Refining a nanobody against a bacterial ACT domain-containing protein

The target is a bacterial ACT domain-containing protein: MMIRQISVFVENKSGRLFSLTNTLAEKGIDLLALSLADTAKYGILRMIVSDPDSALKIIQDASFTASETPVLGVEVADEPGGLAKVLHMFKEHGISVEYLYSFVRTAGENAMIIFRVEDVEKAGGLLSEAGFKLITEEMI

The starting nanobody, numbered sequentially rather than by an antibody scheme, is: QLQLVESGGGLVQAGGSLRLSCTASGSSDYMGWFRQGPGKEREFVAVIDVITGEKYYVDSVKGRFTISRDNAKNTLYLQMNSLKSEDTAVYYCAAFDFFAGGKEYWGKGTRVTVSS

Backbone model:
Amino acid sequence: MMIRQISVFVENKSGRLFSLTNTLAEKGIDLLALSLADTAKYGILRMIVSDPDSALKIIQDASFTASETPVLGVEVADEPGGLAKVLHMFKEHGISVEYLYSFVRTAGENAMIIFRVEDVEKAGGLLSEAGFKLITEEMI
Amino acid sequence: QLQLVESGGGLVQAGGSLRLSCTASGSSDYMGWFRQGPGKEREFVAVIDVITGEKYYVDSVKGRFTISRDNAKNTLYLQMNSLKSEDTAVYYCAAFDFFAGGKEYWGKGTRVTVSS
């Protein structure tokens, strides 16, 4: 199962990130996970949101440039080595992780990790066969 | 230091087409095209994620411009169709390492003039 990630190419101008996130909040879109990577003047904001279709429309109507990427969501035990088990499985099967980030979580709950890999369906199948719990759009 | 060299600029009539090329001396995470028109600030035109192939365009060029990359040649392209006088600008190739220290690299630019 694939999760829909929204990626936004943004200028690092004063107030641009606030404007984007505030607009989404005003329209009732929850940010469930996010990751920002930037340079001095530009950045890529990656998000998992409660309503991707509405969010994309809102972002585009606000004159931001956005794209959608399929990503893998995996529940990881909240204990030492939980994430390492997933990464070990990927290494054994020659799956490169391009990037990862986490959902906001409550202390004591299992972590929910987003992975971007080249072949999301292959990676998802391998983890499912190994007994890992995959995150679905219904669960978020 | 990553070197970027643009080519393919020139004079073209409105409604015409032009293809820009940018050869890179090395790899980056993202590459793109920016432009600066007379008396204006430099603006975003198109960016491609080198790894995933995801493409991002400013609204004013959607459906007219296509960004692409030849990984084997380490060359970025911008196909510009249905050109308008407002597309007149110096076009810059850029590369970004968003995750490895936040570095930006810029070419010297290639001039595109669209005549009416």
């Amino acid at each position: 199962m694939m999760i829909r990630q929204i990626s936004v190419f943004v200028e690092n101008k004063s107030g641009r990130l606030f404007s984007l996130t505030n607009t989404l909040a005003e329209k009732g879109i929850d940010l469930l996970a996010l990751s920002l990577a930037d340079t001095a003047k530009y950045g890529i904001l990656r998000m998992i949101v409660s309503d991707p279709d509405s969010a994309l429309k809102i972002i585009q109507d606000a004159s931001f440039t956005a794209s959608e990427t399929p990503v893998l969501g995996v529940e990881v035990a909240d204990e030492p080595g939980g994430l390492a088990k997933v990464l070990h499985m990927f290494k054994e099967h020659g799956i490169s992780v391009e990037y990862l980030y986490s959902f906001v979580r409550t202390a004591g709950e299992n972590a929910m990790i987003i992975f971007r890999v080249e072949d999301v369906e292959k990676a998802g199948g391998l983890l499912s066969e190994a007994g890992f719990k995959l995150i679905t759009e219904e669960m978020i | 230091q990553l070197q970027l060299v643009e080519s393919g600029g020139g004079l073209v009539q409105a409604g015409g087409s032009l293809r820009l090329s940018c050869t890179a001396s090395g790899s980056s995470d993202y590459m793109g095209w920016f432009r600066q028109g007379p008396g204006k600030e430099r603006e975003f035109v198109a960016v491609i994620d080198v790894i995933t192939g995801e493409k991002y365009y400013v609204d004013s060029v959607k459906g007219r411009f296509t960004i692409s990359r030849d990984n084997a040649k380490n060359t970025l392209y911008l196909q510009m169709n249905s050109l308008k006088s407002e597309d007149t600008a110096v076009y810059y190739c850029a590369a970004f390492d968003f995750f490895a220290g936040g570095k930006e690299y810029w070419g010297k630019g290639t001039r595109v003039t669209v005549s009416s």

Every structure and outcome here reflects a computed view of the interface, not a laboratory measurement.

The binder substitution p.Asp49Asn is of interest because it is predicted to impair binding. Binder Asp49 has no steady contact with the target, yet swapping its carboxylate for a neutral amide leaves the nanobody without a reliable placement. The charge may matter, but the contacts do not explain why. The starting sequence remains the best design so far.

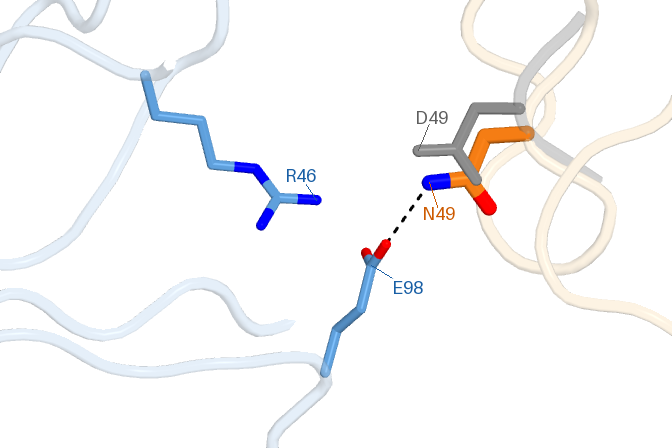
The p.Asp49Asn site, with the old side chain in gray, the new one in orange, and target Arg46 and Glu98 in blue. Dashes in these pictures mark polar contacts in a single prediction; some don't hold up in repeat predictions, and the text doesn't count them.

The model says p.Glu104Tyr greatly weakens the interface. Binder Glu104 lies against target Thr39 and Lys41, hydrogen bonding to the threonine and to the lysine's backbone. With tyrosine, no convincing complex emerges. A bulky, neutral ring probably cannot reproduce the carboxylate's hydrogen bonding, and the glutamate stays.

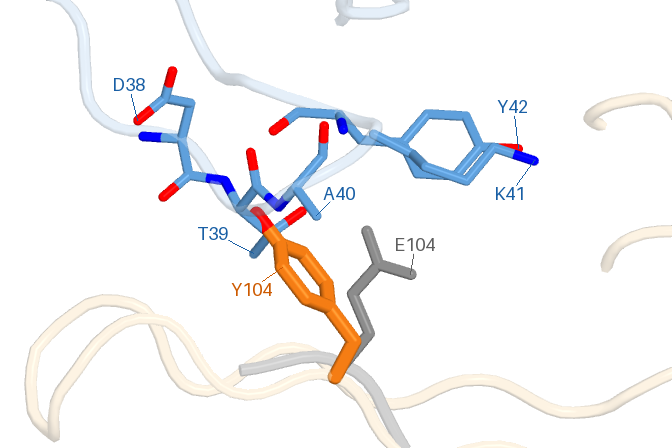
The p.Glu104Tyr mutant laid onto the earlier pose, beside target Thr39, Lys41 and Tyr42.

For p.Phe98Pro, the prediction is a regression from the best design so far. Binder Phe98 covers target Phe9, Ala37 to Thr39, and Tyr42 to Ile44, whereas the proline mutant cannot be placed with confidence. Proline both removes the broad ring and restricts the loop's backbone, and either effect could be responsible.

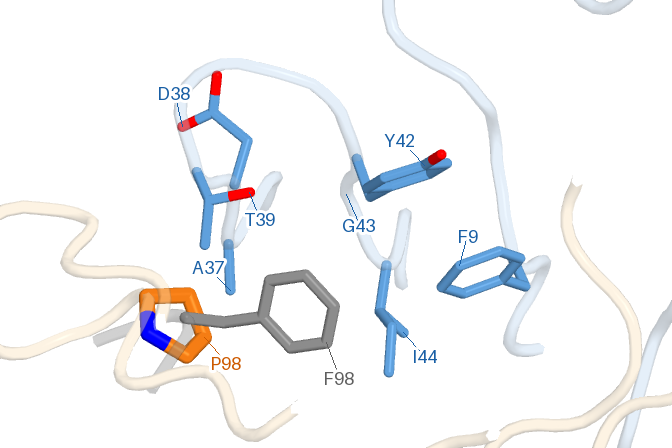
The p.Phe98Pro site among target Phe9, Ala37, Asp38, Tyr42 and Ile44.

Following p.Asp97Ile, p.Phe98Arg and p.Lys103Asn, the nanobody is expected to bind more weakly. Binder Asp97 and Lys103 only graze target Thr39, while Phe98 is extensively packed. The mutant has no dependable pose. Putting charged arginine on a partly hydrophobic patch is a plausible cause, though the three substitutions cannot be separated.

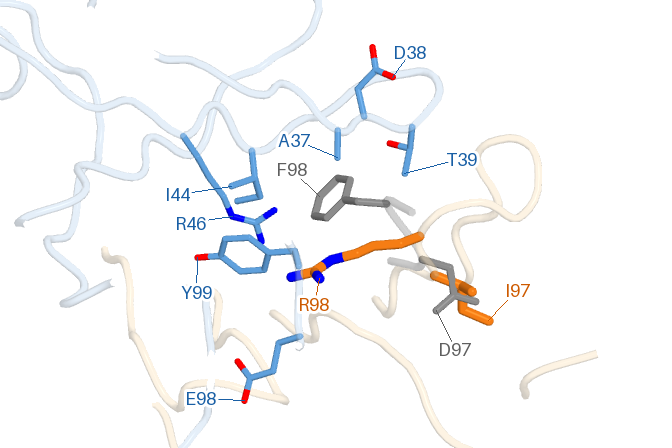
The p.Phe98Arg and p.Asp97Ile substitutions overlaid on the earlier pose, near target Ala37, Asp38, Thr39 and Ile44.

If p.Tyr56Thr is made, binding is predicted to be poorer. Binder Tyr56 rests across the target's strands, touching Ser7, Phe9, Thr65, Ala66 and Ser67. With threonine the placement becomes uncertain, perhaps because this short, polar side chain offers too little reach and hydrophobic surface.

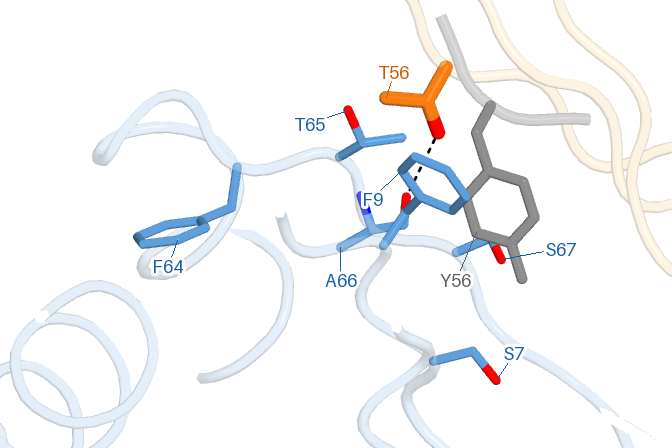
The p.Tyr56Thr site facing target Ser7, Phe9 and Thr65 to Ser67.

Against the target, the p.Glu54Lys mutant is computed to perform worse than the best design so far. Binder Glu54 only brushes target Ser67, Glu68 and Thr69, but reversing its charge leaves no well-defined complex. Such light contacts do not account for the loss.

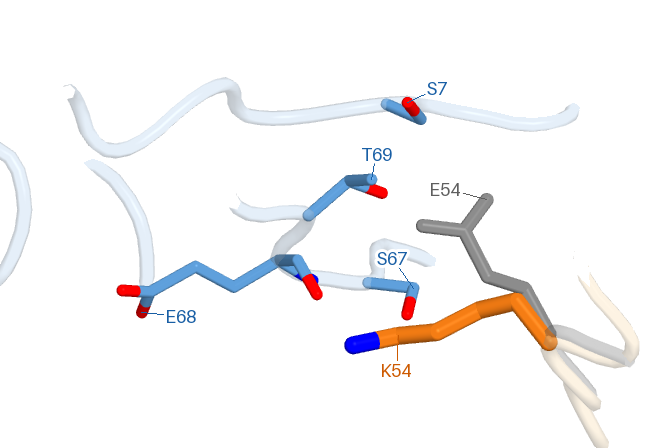
The p.Glu54Lys mutant superimposed on the earlier pose, near target Ser67, Glu68 and Thr69.

The combination of p.Tyr30Phe, p.Asp49Pro and p.Glu54Lys deserves a look because it severely impairs predicted binding. Binder Tyr30 originally leans on target Ile44, but the mutant's contacts cannot be reliably assigned. The charge reversal is already unfavorable alone. Losing the tyrosine hydroxyl or placing proline at position 49 may add to the damage.

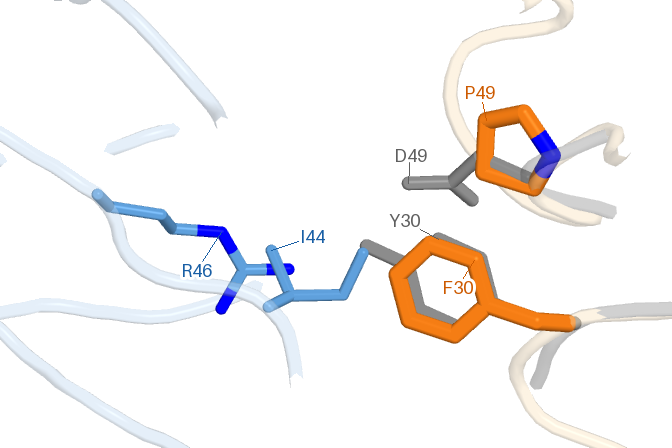
The p.Tyr30Phe and p.Asp49Pro substitutions laid onto the earlier pose, with target Ile44 and Arg46.

According to the model, p.Thr52Gly strengthens the interface. Binder Thr52 skims target Glu98 and Arg116, and glycine keeps only the light touch on Arg116. Nearby, binder Glu54 gains a salt bridge to that arginine, although binder Asp49 comes close to the like charge of target Glu98. Glycine's small size and backbone freedom may let the loop settle where the bridge can form. This mutant becomes the best design so far.

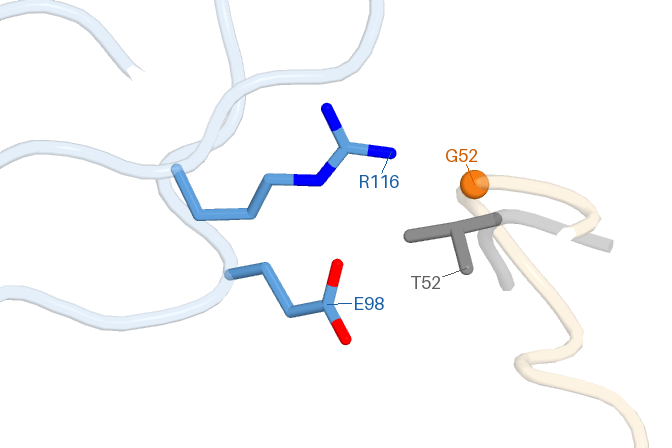
The p.Thr52Gly site beside target Glu98 and Arg116.

For p.Phe96Leu, p.Phe98Ile and p.Phe99Tyr together, the prediction is essentially no change from the best design so far. Binder Leu96 retains the packing against target Phe9 and Tyr42, while Ile98 loses target Ala37 and Thr39. Binder residue 99 leaves target Arg46 and Tyr99 and merely grazes Asp38 and Thr39.

Elsewhere, binder Ala100 gains a backbone hydrogen bond with target Asp38, and binder Phe34 loses target Phe9. Binder Glu104 trades its packing on target Thr39 and its bond to the Lys41 backbone for a Lys41 salt bridge and contact with Tyr42. Gains and losses appear to cancel, and the mutant is not carried forward.

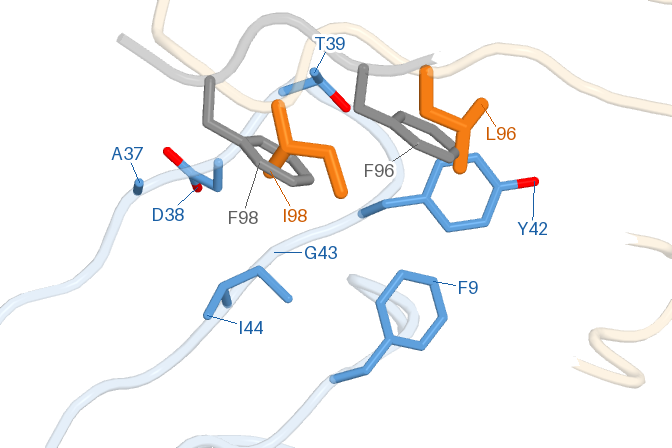
The p.Phe98Ile and p.Phe96Leu sites with target Phe9, Asp38, Tyr42 and Ile44.

After p.Phe96Tyr and p.Phe99Arg, modelled binding is weaker. Binder residue 96 moves from target Phe9 and Tyr42 to Thr39. Binder Arg99 finds no steady partner, whereas phenylalanine lies against target Arg46 and Tyr99. Binder Phe98 also loses target Gly43, and binder Trp106 loses target Tyr42. Repulsion between the new arginine and target Arg46 could contribute, but neither substitution is tested alone.

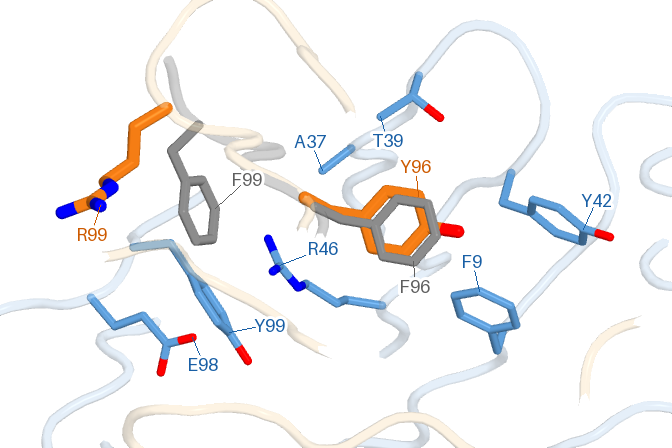
The p.Phe96Tyr and p.Phe99Arg sites with target Phe9, Thr39, Tyr42, Arg46 and Tyr99.

If p.Phe96Leu and p.Phe99Tyr are made, binding is expected to be better. Leucine preserves the hydrophobic contact with target Phe9 and Tyr42. Binder Tyr99 still meets the target's own Tyr99 and now hydrogen bonds to target Arg46, presumably through its added hydroxyl. Binder Glu104 gains contact with target Tyr42, while binder Phe34 loses target Phe9.

Both substitutions join p.Thr52Gly in the best design so far. This mutant differs from the earlier neutral triple only in keeping Phe98, so isoleucine there evidently cancels the pair's benefit.

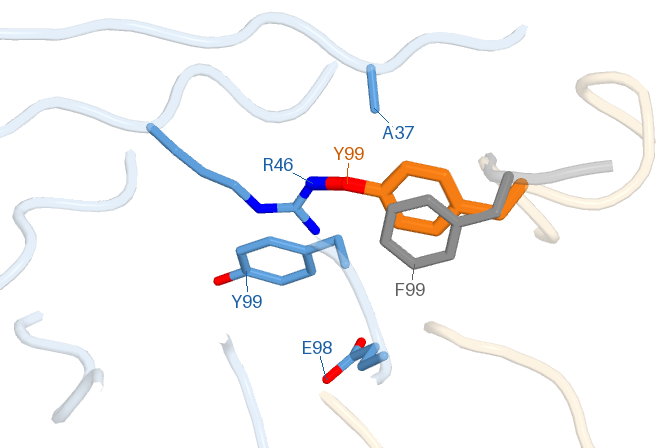
The binder's p.Phe99Tyr site beside target Ala37, Arg46, Glu98 and Tyr99.

The mutant carrying p.Tyr30Val and p.Ala100Ser is predicted to perform worse than the best design so far. Binder Tyr30 sits against target Ile44, which valine scarcely reaches, and neither residue at position 100 has a steady contact. Binder Ile51 loses target Glu118. In exchange, binder Tyr56 gains a hydrogen bond to target Ser7 and contact with Val8, and binder Asp49 moves clear of target Glu98. The lost packing may outweigh these gains, though an effect of serine cannot be excluded.

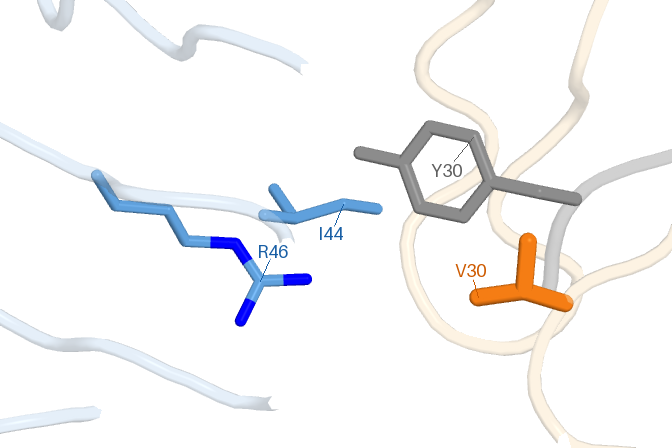
The p.Tyr30Val site near target Ile44 and Arg46.

The pair p.Val50Leu and p.Phe98Ile merits attention because it sharply impairs computed binding. Binder Phe98 spans target Ala37, Asp38, Thr39, Gly43 and Ile44, but isoleucine reaches only Ala37 and Asp38. Binder Ile51 loses target Glu118, binder Glu104 shifts from target Tyr42 to Lys41, and binder Glu54 gains a hydrogen bond to target Thr69. The smaller footprint at position 98 probably hurts. Position 50 has no steady contact before or after, so any effect there is likely indirect.

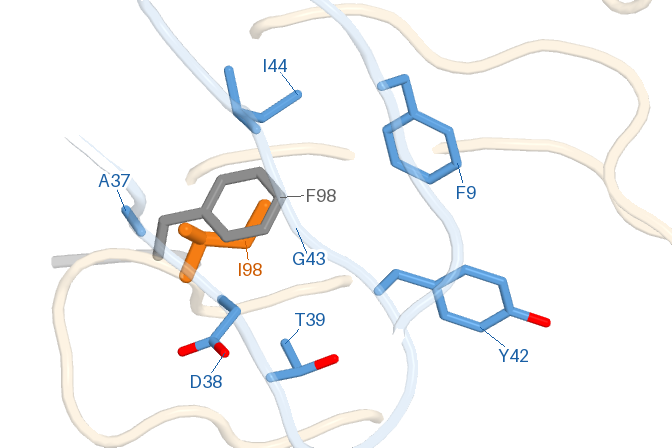
The p.Phe98Ile site with target Ala37, Asp38, Thr39, Gly43 and Ile44.

The model indicates that p.Tyr30Lys with p.Glu54Met greatly weakens the interface. These substitutions remove the binder ring that meets target Ile44 and the glutamate that touches target Ser67 and Thr69 and forms a salt bridge with target Arg116. Charged lysine is likely a poor partner for isoleucine, and neutral methionine cannot make the bridge. No trustworthy pose remains, and either loss could be responsible.

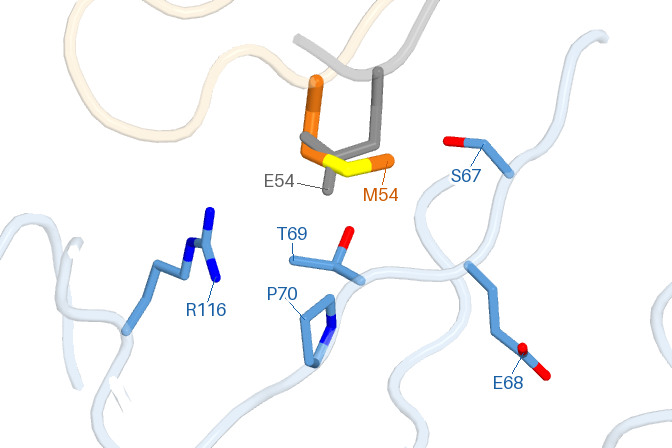
The p.Glu54Met site near target Ser67, Thr69 and Arg116.

For p.Phe98Ile with p.Lys103Glu, the prediction is a regression from the best design so far. Binder Ile98 again gives up target Thr39, Gly43 and Ile44, while binder residue 103 only brushes target Thr39 with either charge. The repeated loss suggests that a compact, branched side chain cannot cover this patch as a flat ring does, although the charge reversal may also contribute.

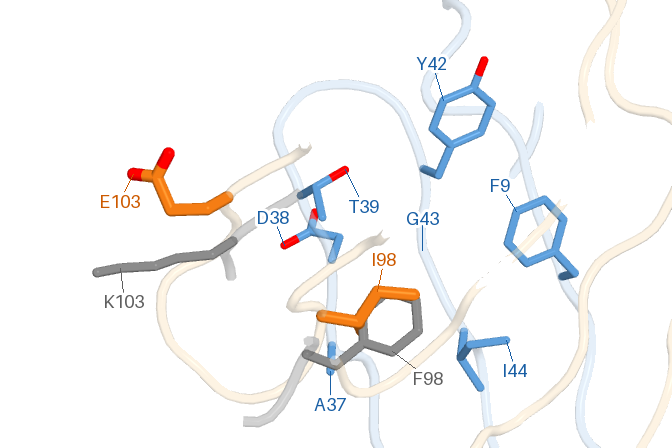
The p.Phe98Ile and p.Lys103Glu sites with target Ala37, Asp38, Thr39 and Ile44.

Following p.Tyr56Leu, p.Leu96Tyr and p.Gly102Lys, the nanobody is predicted to bind more strongly. Binder Gly102 only skims the target from Asp38 to Ala40, whereas lysine forms a salt bridge with Asp38 and hydrogen bonds to its backbone. Binder Leu56 keeps target Ser7, Phe9, Ala66 and Ser67 but releases Ile44 and Thr65. Binder Tyr96 keeps target Tyr42 but releases Phe9.

Elsewhere, binder Tyr30 gains a hydrogen bond to target Arg46. Binder Phe34 gains target Phe9 as binder Val47 loses it, and binder Asp49 replaces Ile51 against target Glu98. Binder Glu54 loses its bridge to target Arg116. The new lysine is an attractive explanation, but the credit belongs to the set, and all three substitutions are kept.

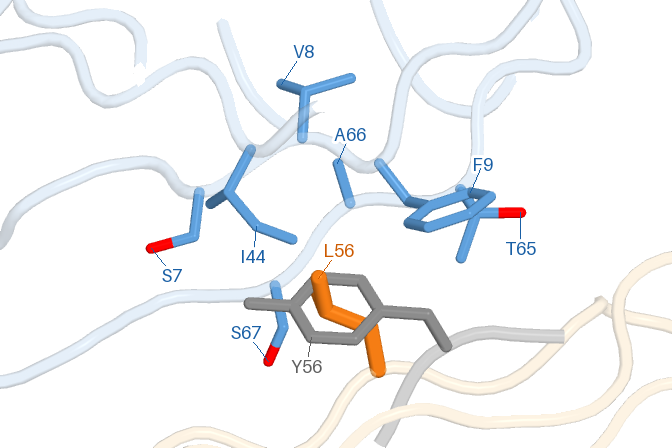
The p.Tyr56Leu site facing target Ser7, Phe9, Ile44 and Thr65 to Ser67.

The best design overall carries p.Thr52Gly, p.Tyr56Leu, p.Phe96Tyr, p.Phe99Tyr and p.Gly102Lys. It has a confidently modelled interface and is predicted to be far better than the start. Its sequence is: QLQLVESGGGLVQAGGSLRLSCTASGSSDYMGWFRQGPGKEREFVAVIDVIGGEKLYVDSVKGRFTISRDNAKNTLYLQMNSLKSEDTAVYYCAAYDFYAGKKEYWGKGTRVTVSS

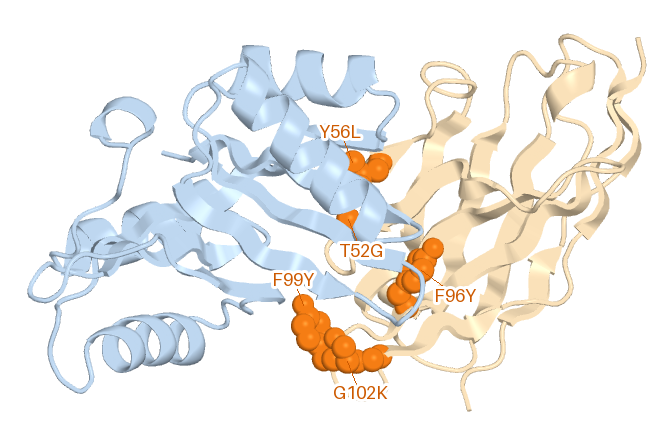
The whole final complex, with the target pale blue, the binder pale orange, and side chains that differ from the start as orange spheres.

The predictions favor a binder that covers target Phe9, Tyr42 and Ile44 with aromatic or hydrophobic side chains, here binder Tyr30, Phe34, Phe44, Leu56, Tyr96, Phe98 and Trp106. Phenylalanine is the preferred residue among those tried at 98, while 56 and 96 accept leucine or tyrosine in suitable combinations. Glycine is favored at 52. Binder Tyr99 arrives in a favorable pair but is not among the final interface contacts.

Around this core, the predictions favor matched polar groups. Binder Asp49 pairs with target Arg116, and binder Lys102 with target Asp38. Binder Glu54 hydrogen bonds to target Gln5, Ser7 and Thr69, and binder Glu104 to target Thr39. The predictions discourage removing those binder acids, shortening residue 56 to threonine or giving up the ring at 98. Less certainly, since these appear only in combinations, they also discourage valine or lysine at 30 and arginine at 99.